Scientist: This site mixes acidic side chains with aromatic rings. How does an antibody cover the rings while accommodating so much negative charge? The target is listed as tRNA-Val4, from Cerasibacillus terrae.

Its sequence: MKYPYSFKRGPHGFLMIELPKEIELFSDFIEQIALEERVDEFVDIIDKVIDGTHDEYEIFFNAPTVVIKPDFTTVFNEFLIDPPFEQTIETKEFRKLILIWKEKLPERSPNR

The starting antibody Fv: VH: QVQLTESGPGLVAPSQSLSITCTVSGFSVNSHAMHWVRQPPGKGLEWLVVIRGQDNKFYNSALKSRLSISKDNSKSQVFLKMNSLQTDDTAMYYCARGIHMDYWGQGTTLTVSS VL: DIELTQSPATLSVTPGDSVSLSCRASQSISMRLHWYQQKSHESPRLLIKYASELESGIPSRFSGSGSGTDFTLSINSVETEDFGMYFCQQVGGFPFTFGGGTKLEIK

Predicted structure:
């Protein structure tokens, strides 16, 4: 993994991922993923964009959205008041980041 | 290649319902947000509705009670329906792809006339 | 709904002139504004994202600036293919809305 990361508990006890400032908006998207099968679905989508089956792909949650392109993935947050409103990561690094989150999903909820 | 093509009835009487289809190629309707936008003759653009990849829908506030949007991925189609048509619904109707609406169809004209 | 007011309604210029088109929002939308060009008998074309980000394939003579409520599209040295309508669009909140447009025409 090219970028450093760490984990912490938020005020309500849910697991959060800490990322460097240049990609910190990706934590908003990643933290919405609650199920391993959702990670598997997103990895499949990423792989189809990388292999050219899709030219690009948009994945929405309530606030954060990602647009996955073959080389770079961009995260947007529709409700941010202050910039940056979007950030970009290498698509292969985004894939790694989602898989790192998958390993932590058993610990996501406060009762763990 | 990304392509979007709108098709509709052309001419409709007042009080009737509209059904317009956007047929796409080069991408899945599930991979991108899909919008409808209209333009009355000689006038500006009016955003109508969006359907996103997980079927989240957001509508123009003034038209919400008359509009519906749906899609069928197996047919590569997005559908706009509008009830209770009036003469001021006469416009060019466009579908557009993506968060930034970077791809647009050529549009289809609807005329509402008695 | 967030209203956008574009001015002037019509701007008559000679090719080679530099121009600025104004878009004003009824409330702050930060930088969540896009600009579109529409030539006669064509579909709209995205020019500028998020107030200032030039879309791929758009000539560098186009630029955008502003944030909050006041936004500007600038064209440095207008070319003959630039004549047409220009629309701003806010994406700061649903429903999305367009401005009324500015017509750029030959003097």
């Amino acid at each position: 993994m090219k970028y450093p990361y760490s984990f912490k508990r938020g005020p309500h006890g849910f697991l959060m991922i800490e990322l460097p400032k240049e990609i910190e908006l990706f934590s908003d998207f990643i933290e919405q993923i609650a199920l391993e099968e959702r990670v598997d679905e997103f990895v499949d989508i990423i792989d189809k964009v990388i292999d050219g089956t899709h030219d690009e792909y948009e994945i929405f949650f309530n606030a954060p959205t990602v647009v996955i392109k073959p080389d770079f993935t961009t995260v947007f947050n529709e409700f941010l008041i202050d910039p940056p409103f979007e950030q970009t990561i290498e698509t292969k690094e985004f894939r790694k980041l989602i898989l790192i989150w998958k390993e932590k999903l058993p610990e996501r909820s406060p009762n763990r | 290649q990304v392509q979007l093509t709108e098709s509709g009835p052309g001419l409709v009487a007042p009080s009737q319902s509209l059904s317009i289809t956007c047929t796409v190629s080069g991408f899945s309707v599930n991979s991108h947000a899909m919008h409808w936008v209209r333009q009355p003759p000689g006038k500006g653009l009016e955003w109508l509705v969006v359907i996103r990849g997980q079927d989240n829908k957001f509508y123009n506030s003034a038209l919400k009670s008359r509009l519906s949007i749906s899609k069928d991925n197996s047919k590569s189609q997005v559908f706009l329906k509008m009830n209770s048509l009036q003469t001021d619904d006469t416009a060019m109707y466009y579908c557009a792809r993506g968060i930034h609406m970077d791809y647009w169809g050529q549009g289809t004209t609807l005329t509402v006339s008695s | 709904d967030i209203e956008l007011t574009q001015s002037p309604a019509t701007l008559s210029v000679t090719p080679g002139d530099s121009v600025s088109l104004s878009c004003r929002a009824s409330q702050s939308i930060s930088m969540r504004l896009h600009w579109y060009q529409q030539k006669s008998h064509e579909s709209p074309r995205l020019l500028i994202k998020y107030a200032s980000e030039l879309e791929s394939g758009i000539p560098s003579r186009f630029s955008g600036s502003g944030s909050g409520t006041d936004f500007t599209l600038s064209i440095n040295s207008v070319e003959t293919e630039d004549f047409g309508m220009y629309f701003c669009q806010q994406v700061g909140g649903f429903p999305f809305t367009f401005g009324g447009g500015t017509k750029l025409e030959i003097k």

Colleague: Every structure and binding effect here is computed, not measured. Numbering runs sequentially along each chain, with binder residues marked VH or VL. At the start, VH Arg97 forms salt bridges with target Asp55 and Glu56, and VH Arg52 with Glu78. VH Ile99 and His100 lie against target Phe76, while VL Ser30, Met31 and Arg32 gather around target Phe85.

Scientist: If the binder carries VL R32W, does binding get stronger?

Colleague: No, it is predicted to weaken greatly. In CDR-L1, Arg32 hydrogen-bonds to the backbone of target Asn77 and rests against Glu78 and Phe85. The variant has no reliable pose, so I can only infer that a bulky neutral ring suits this polar spot poorly. Arginine stays.

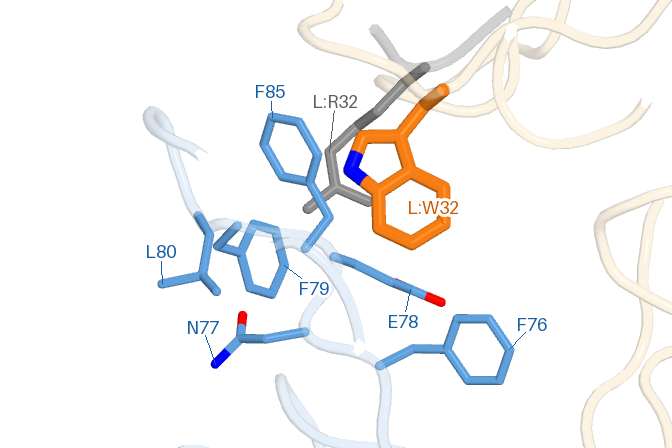
VL R32W laid onto the earlier pose near target Asn77, Glu78 and Phe85, with the old side chain gray, the new one orange and the target blue. Throughout, dashed lines are the polar contacts of just the one model drawn; only those that persist from model to model count as bonds in the text.

Scientist: Does VH S31G with VH I99F match, exceed or fall short of the starting design?

Colleague: It exceeds it in predicted binding, and both are kept. Gly31 in CDR-H1 gives up packing against target Tyr57 but preserves the backbone hydrogen bond with Glu58. Phe99 in CDR-H3 still meets target Phe76, trading Glu58 and Thr65 for Glu78. Elsewhere, VH Ala33 loses its bond to target Glu58, VH Arg52 gains a salt bridge there, and VH His100 bonds to target Glu86. Neither substitution can take the credit alone.

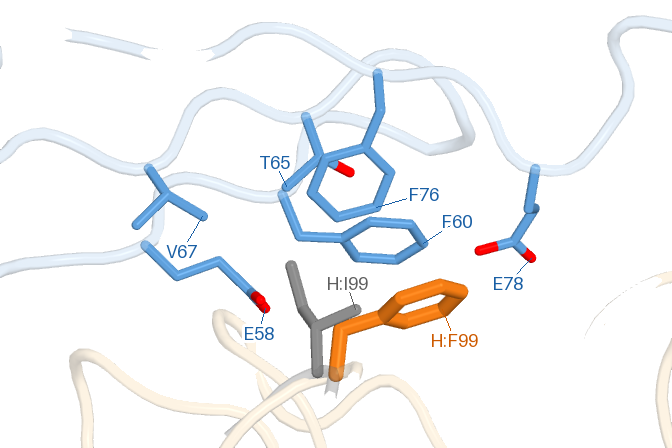
VH I99F with target Glu58, Thr65, Phe76 and Glu78.

Scientist: What is your verdict on VL S30V?

Colleague: Neutral; predicted binding is flat. Serine and valine both lie against target Phe85, and a new contact between VL Met31 and target Pro83 brings no evident benefit. Serine stays.

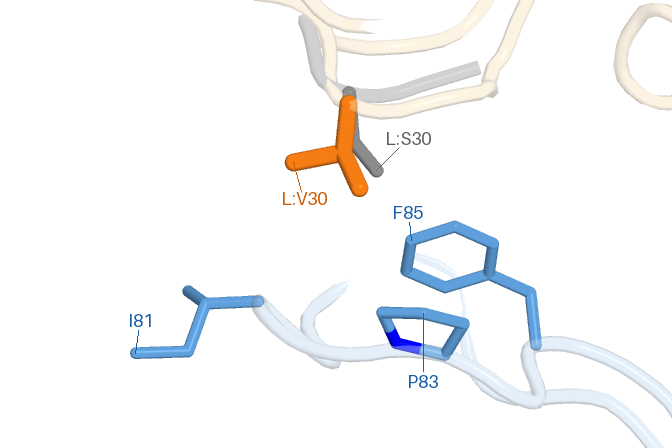
VL S30V beside target Ile81, Pro83 and Phe85.

Scientist: Does a variant with VH H32F and VL F94W hold on more tightly?

Colleague: Seemingly not; its modelled grip loosens sharply, and both are dropped. VH His32 hydrogen-bonds to the backbone of target Glu56, while VL Phe94 only grazes Glu78. A phenylalanine side chain cannot make the histidine's bond, which may matter, but there is no trustworthy pose to check.

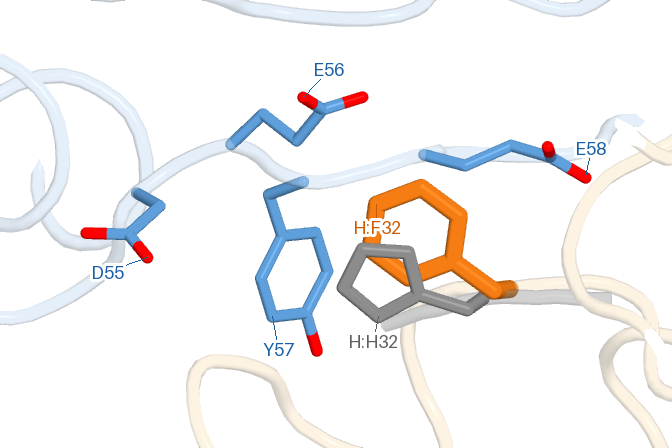
VH H32F near target Asp55, Glu56, Tyr57 and Glu58.

Scientist: Would VL Y50G strengthen binding?

Colleague: No, it is expected to weaken instead. Tyr50 in CDR-L2 lies against target Phe85 and Glu86 and hydrogen-bonds to the latter. Glycine has neither ring nor hydroxyl and makes no lasting contact. The bond from VH His100 to Glu86 also disappears. Tyrosine stays.

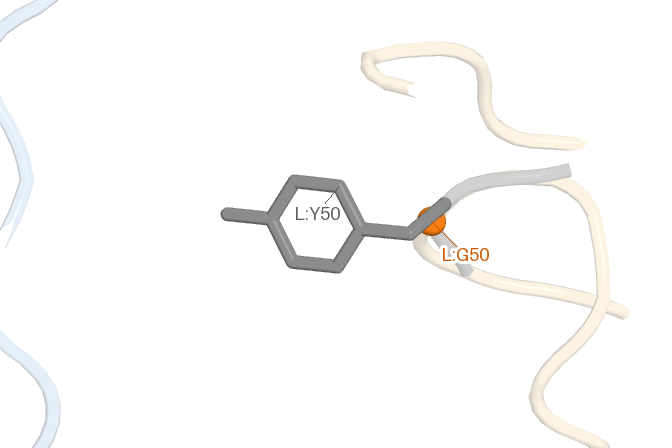
VL Y50G, with the old binder laid onto the new pose and no target residue close enough to draw.

Scientist: How does VL M31K with VL R32K compare with the best design so far?

Colleague: It comes out ahead in the prediction, so both carry forward. VL residue 31 only brushes target Phe85, before and after. VL Lys32 still lies against Phe85, but bonds to the backbone of target Glu78 and Leu80 in place of Asn77. VL Lys49 gains a salt bridge with target Glu86, and VH Ala33 regains its bond to Glu58. Lysine's compact charged tip may suit this loop's carbonyls, though the step does not separate the two substitutions.

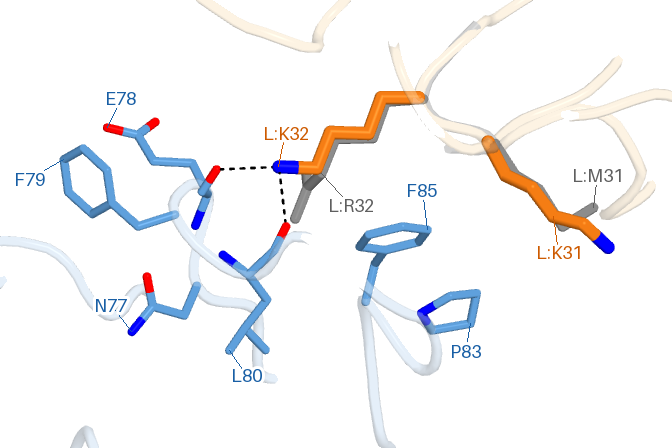
VL R32K and M31K near target Asn77, Glu78, Leu80 and Phe85.

Scientist: How do you judge VL F94W on its own?

Colleague: Favourable; computed binding goes up, and it is kept. Tryptophan's ring NH lets this CDR-L3 position hydrogen-bond to target Glu78, which phenylalanine hardly reaches. That seems to outweigh losing the new VH Ala33 and VL Lys49 interactions. It also points to VH H32F as the trouble in the earlier pair, although the background has since changed.

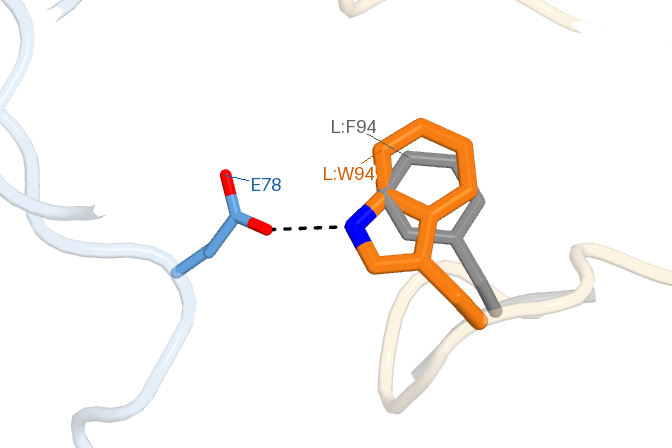
VL F94W beside target Glu78.

Scientist: Does VH F58L tighten the hold?

Colleague: Seemingly yes, according to the model, and leucine is adopted. Neither residue at this CDR-H2 position touches the target consistently, so direct contacts do not explain it. The effect may be indirect: VH Gln54 gains hydrogen bonds to target Asn62, and the backbone of VH Phe99 bonds to target Glu58, which loses its salt bridge with VH Arg52.

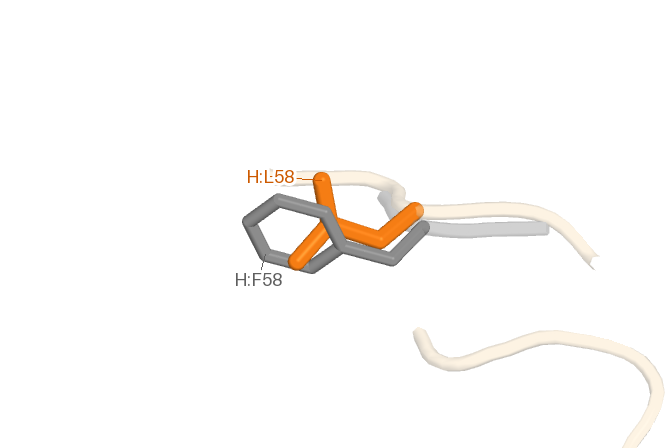
VH F58L, with no target residue near enough to show.

Scientist: With VH G31N and VL Y50L, would binding get stronger?

Colleague: No, it is predicted to become far weaker, and neither is kept. VH Gly31 shares a backbone hydrogen bond with target Glu58, which a larger residue might disturb. Leucine cannot reproduce the bond from VL Tyr50 to target Glu86. With two changes and no dependable pose, the blame remains open.

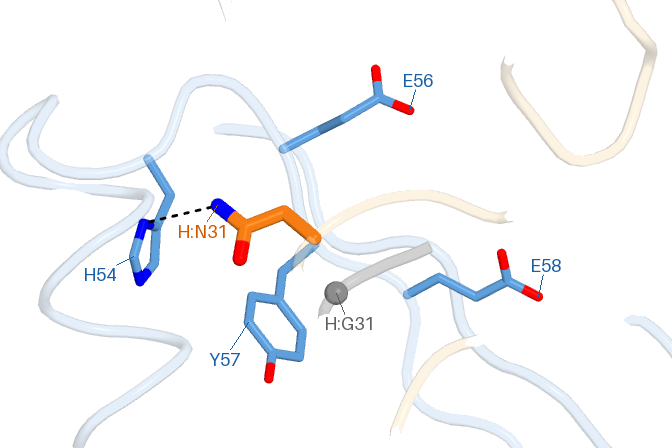
VH G31N near target Glu56, Tyr57 and Glu58.

Scientist: Does VH G53D with VL Y50S retain, exceed or fall short of the current binding?

Colleague: It falls short in the prediction, so both are discarded. VH Asp53 loses glycine's faint contact with target Phe60. VL Ser50 merely skims target Glu86, without tyrosine's packing or hydrogen bond, and VH His100 loses its bond there too. Either substitution could contribute.

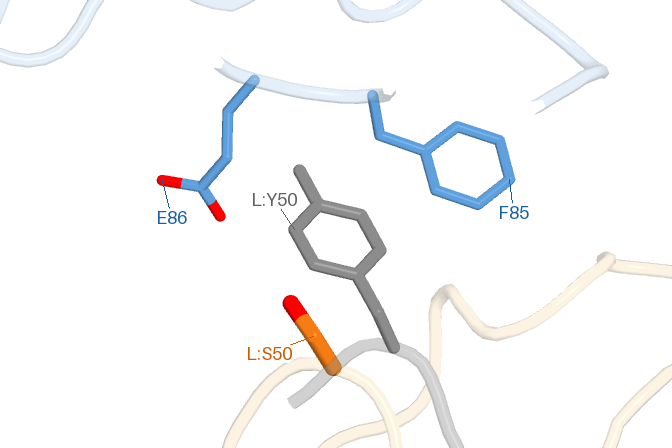
VL Y50S beside target Phe85 and Glu86.

Scientist: What verdict does VH R52E get?

Colleague: Strongly unfavourable; predicted binding drops steeply. Arg52 in CDR-H2 lies against target Phe60 and pairs with Glu78. The variant cannot be placed reliably, but glutamate presumably turns that attraction into repulsion. Arginine stays.

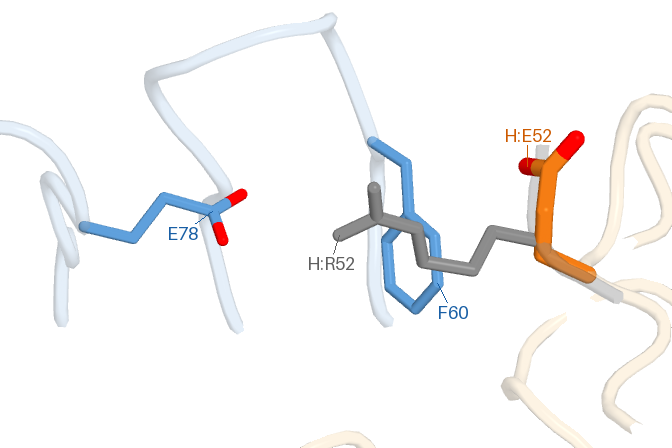
VH R52E with target Phe60 and Glu78.

Scientist: Does the VH Q54E variant grip more tightly?

Colleague: Seemingly not; its modelled grip stays similar. Glutamine rests against target Phe61 and hydrogen-bonds to Asn62, whereas glutamate only brushes target Arg38. The contacts do not explain why that loss costs so little. Glutamine is retained.

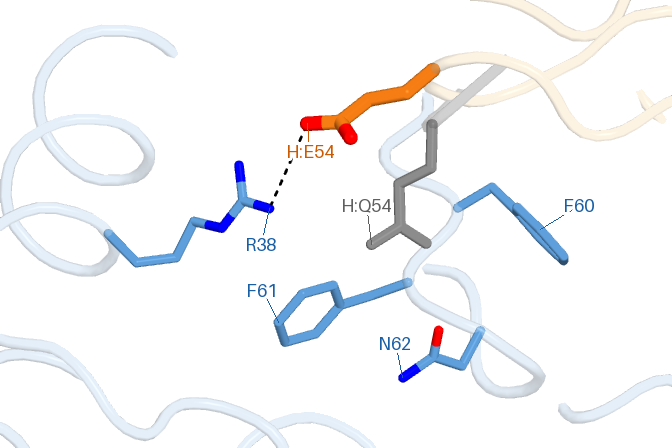
VH Q54E near target Arg38, Phe61 and Asn62.

Scientist: Would VL S30T make binding stronger?

Colleague: No, it is expected to stay about the same. Serine now hydrogen-bonds to the backbone of target Ile81, while threonine lightly touches Ile81 and Phe85. Together with the valine result, this suggests a position tolerant of small side chains. Serine remains.

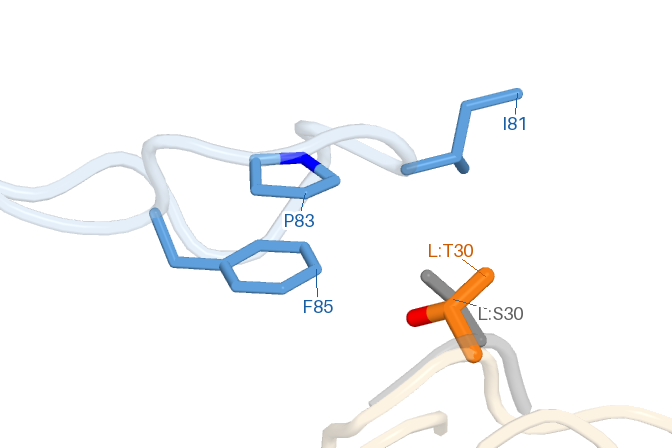
VL S30T beside target Ile81, Pro83 and Phe85.

Scientist: Where does VH D102T stand against the best design so far?

Colleague: It exceeds it in computed binding and is carried forward. Asp102 in CDR-H3 puts a negative charge close to target Glu56. Threonine is neutral and makes no persistent contact, so the gain probably comes from relieving repulsion.

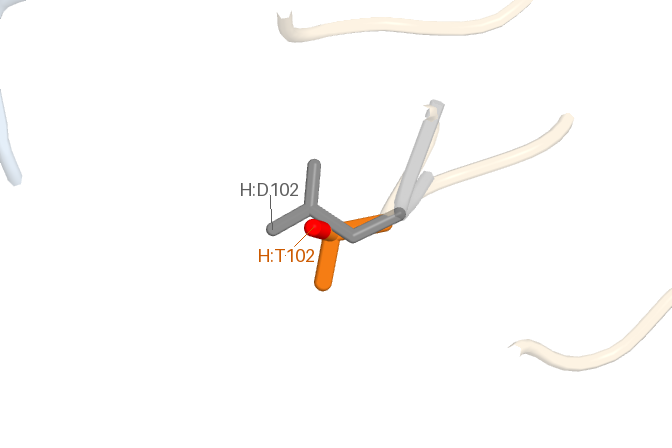
VH D102T, with no target residue within drawing distance.

Scientist: And your verdict on VH F27Y with VH R52N?

Colleague: Unfavourable; predicted binding falls a long way, and both are rejected. Tyr27 in CDR-H1 settles against target His54 and Asp55, where phenylalanine only grazes Asp55. But VH Asn52 loses the salt bridge to target Glu78 and most of the contact with Phe60, and VH Gln54 leaves target Phe61 and Asn62. Given VH R52E, losing arginine is the likelier cause, though this step does not isolate it.

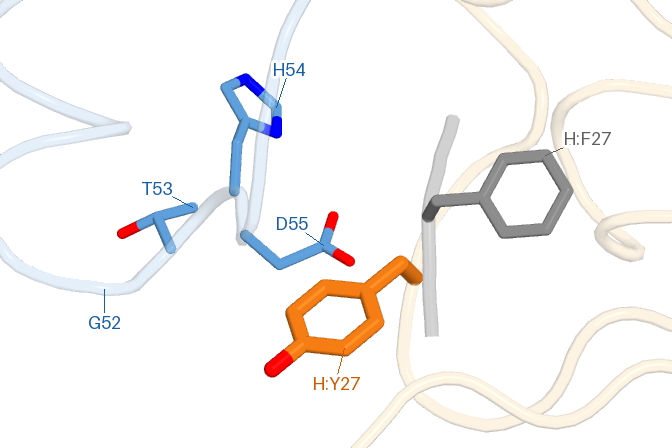
VH F27Y near target His54 and Asp55.

Scientist: Does VL Y50S alone give a tighter hold?

Colleague: Seemingly not; the predicted hold loosens, so tyrosine stays. Serine leaves target Phe85 and scarcely reaches Glu86, and VH His100 again loses its bond. A hydroxyl apparently does little without the ring's reach and surface. This substitution could therefore account for the earlier decline alongside VH G53D.

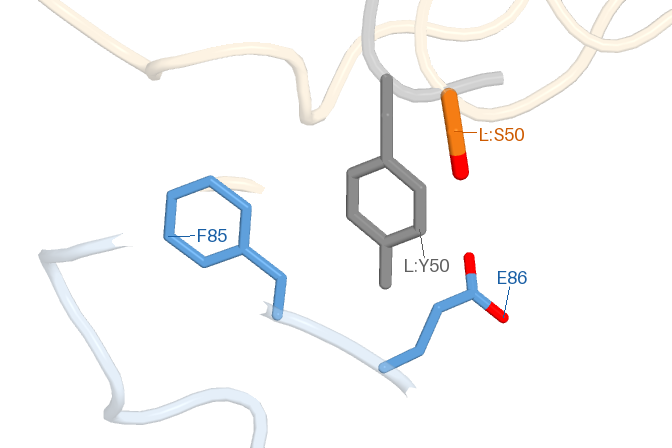
VL Y50S with target Phe85 and Glu86.

Scientist: Which design is best overall?

Colleague: The one carrying VH S31G, F58L, I99F and D102T with VL M31K, R32K and F94W. It is predicted to bind far better than the start, and its interface is modelled with confidence.

Its sequence: VH: QVQLTESGPGLVAPSQSLSITCTVSGFSVNGHAMHWVRQPPGKGLEWLVVIRGQDNKLYNSALKSRLSISKDNSKSQVFLKMNSLQTDDTAMYYCARGFHMTYWGQGTTLTVSS VL: DIELTQSPATLSVTPGDSVSLSCRASQSISKKLHWYQQKSHESPRLLIKYASELESGIPSRFSGSGSGTDFTLSINSVETEDFGMYFCQQVGGWPFTFGGGTKLEIK

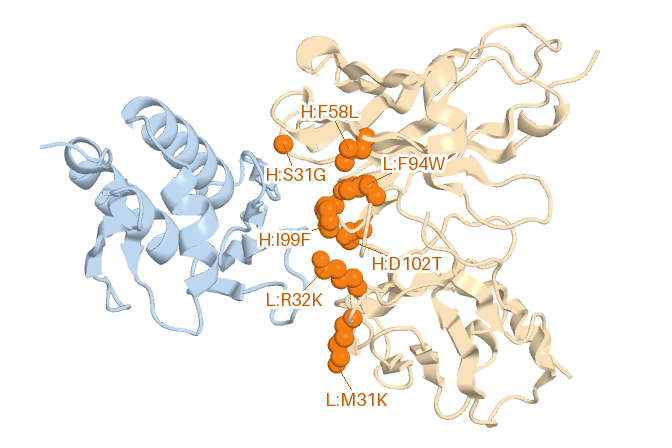
The whole final complex, with the target pale blue, the binder pale orange and side chains that differ from the start as orange spheres.

Scientist: So what does this target want from a binder?

Colleague: The predictions favour side chains that combine packing with a charged or polar tip. Arginine at VH 52 serves target Phe60 and Glu78, tyrosine at VL 50 serves Phe85 and Glu86, and lysine at VL 32 meets Phe85 and the nearby backbone. Tryptophan at VL 94 adds a hydrogen bond to Glu78. The modelled interface also rests on VH Gly31, His32, Arg97, Phe99 and His100, though none is tested alone. VL 30 and VH 54 look more forgiving.

The predictions argue against acidic residues at VH 52 or 102, near the target's glutamates, against tryptophan at VL 32, and against removing the ring at VL 50. More tentatively, they favour keeping a side chain that can hydrogen-bond at VH 32.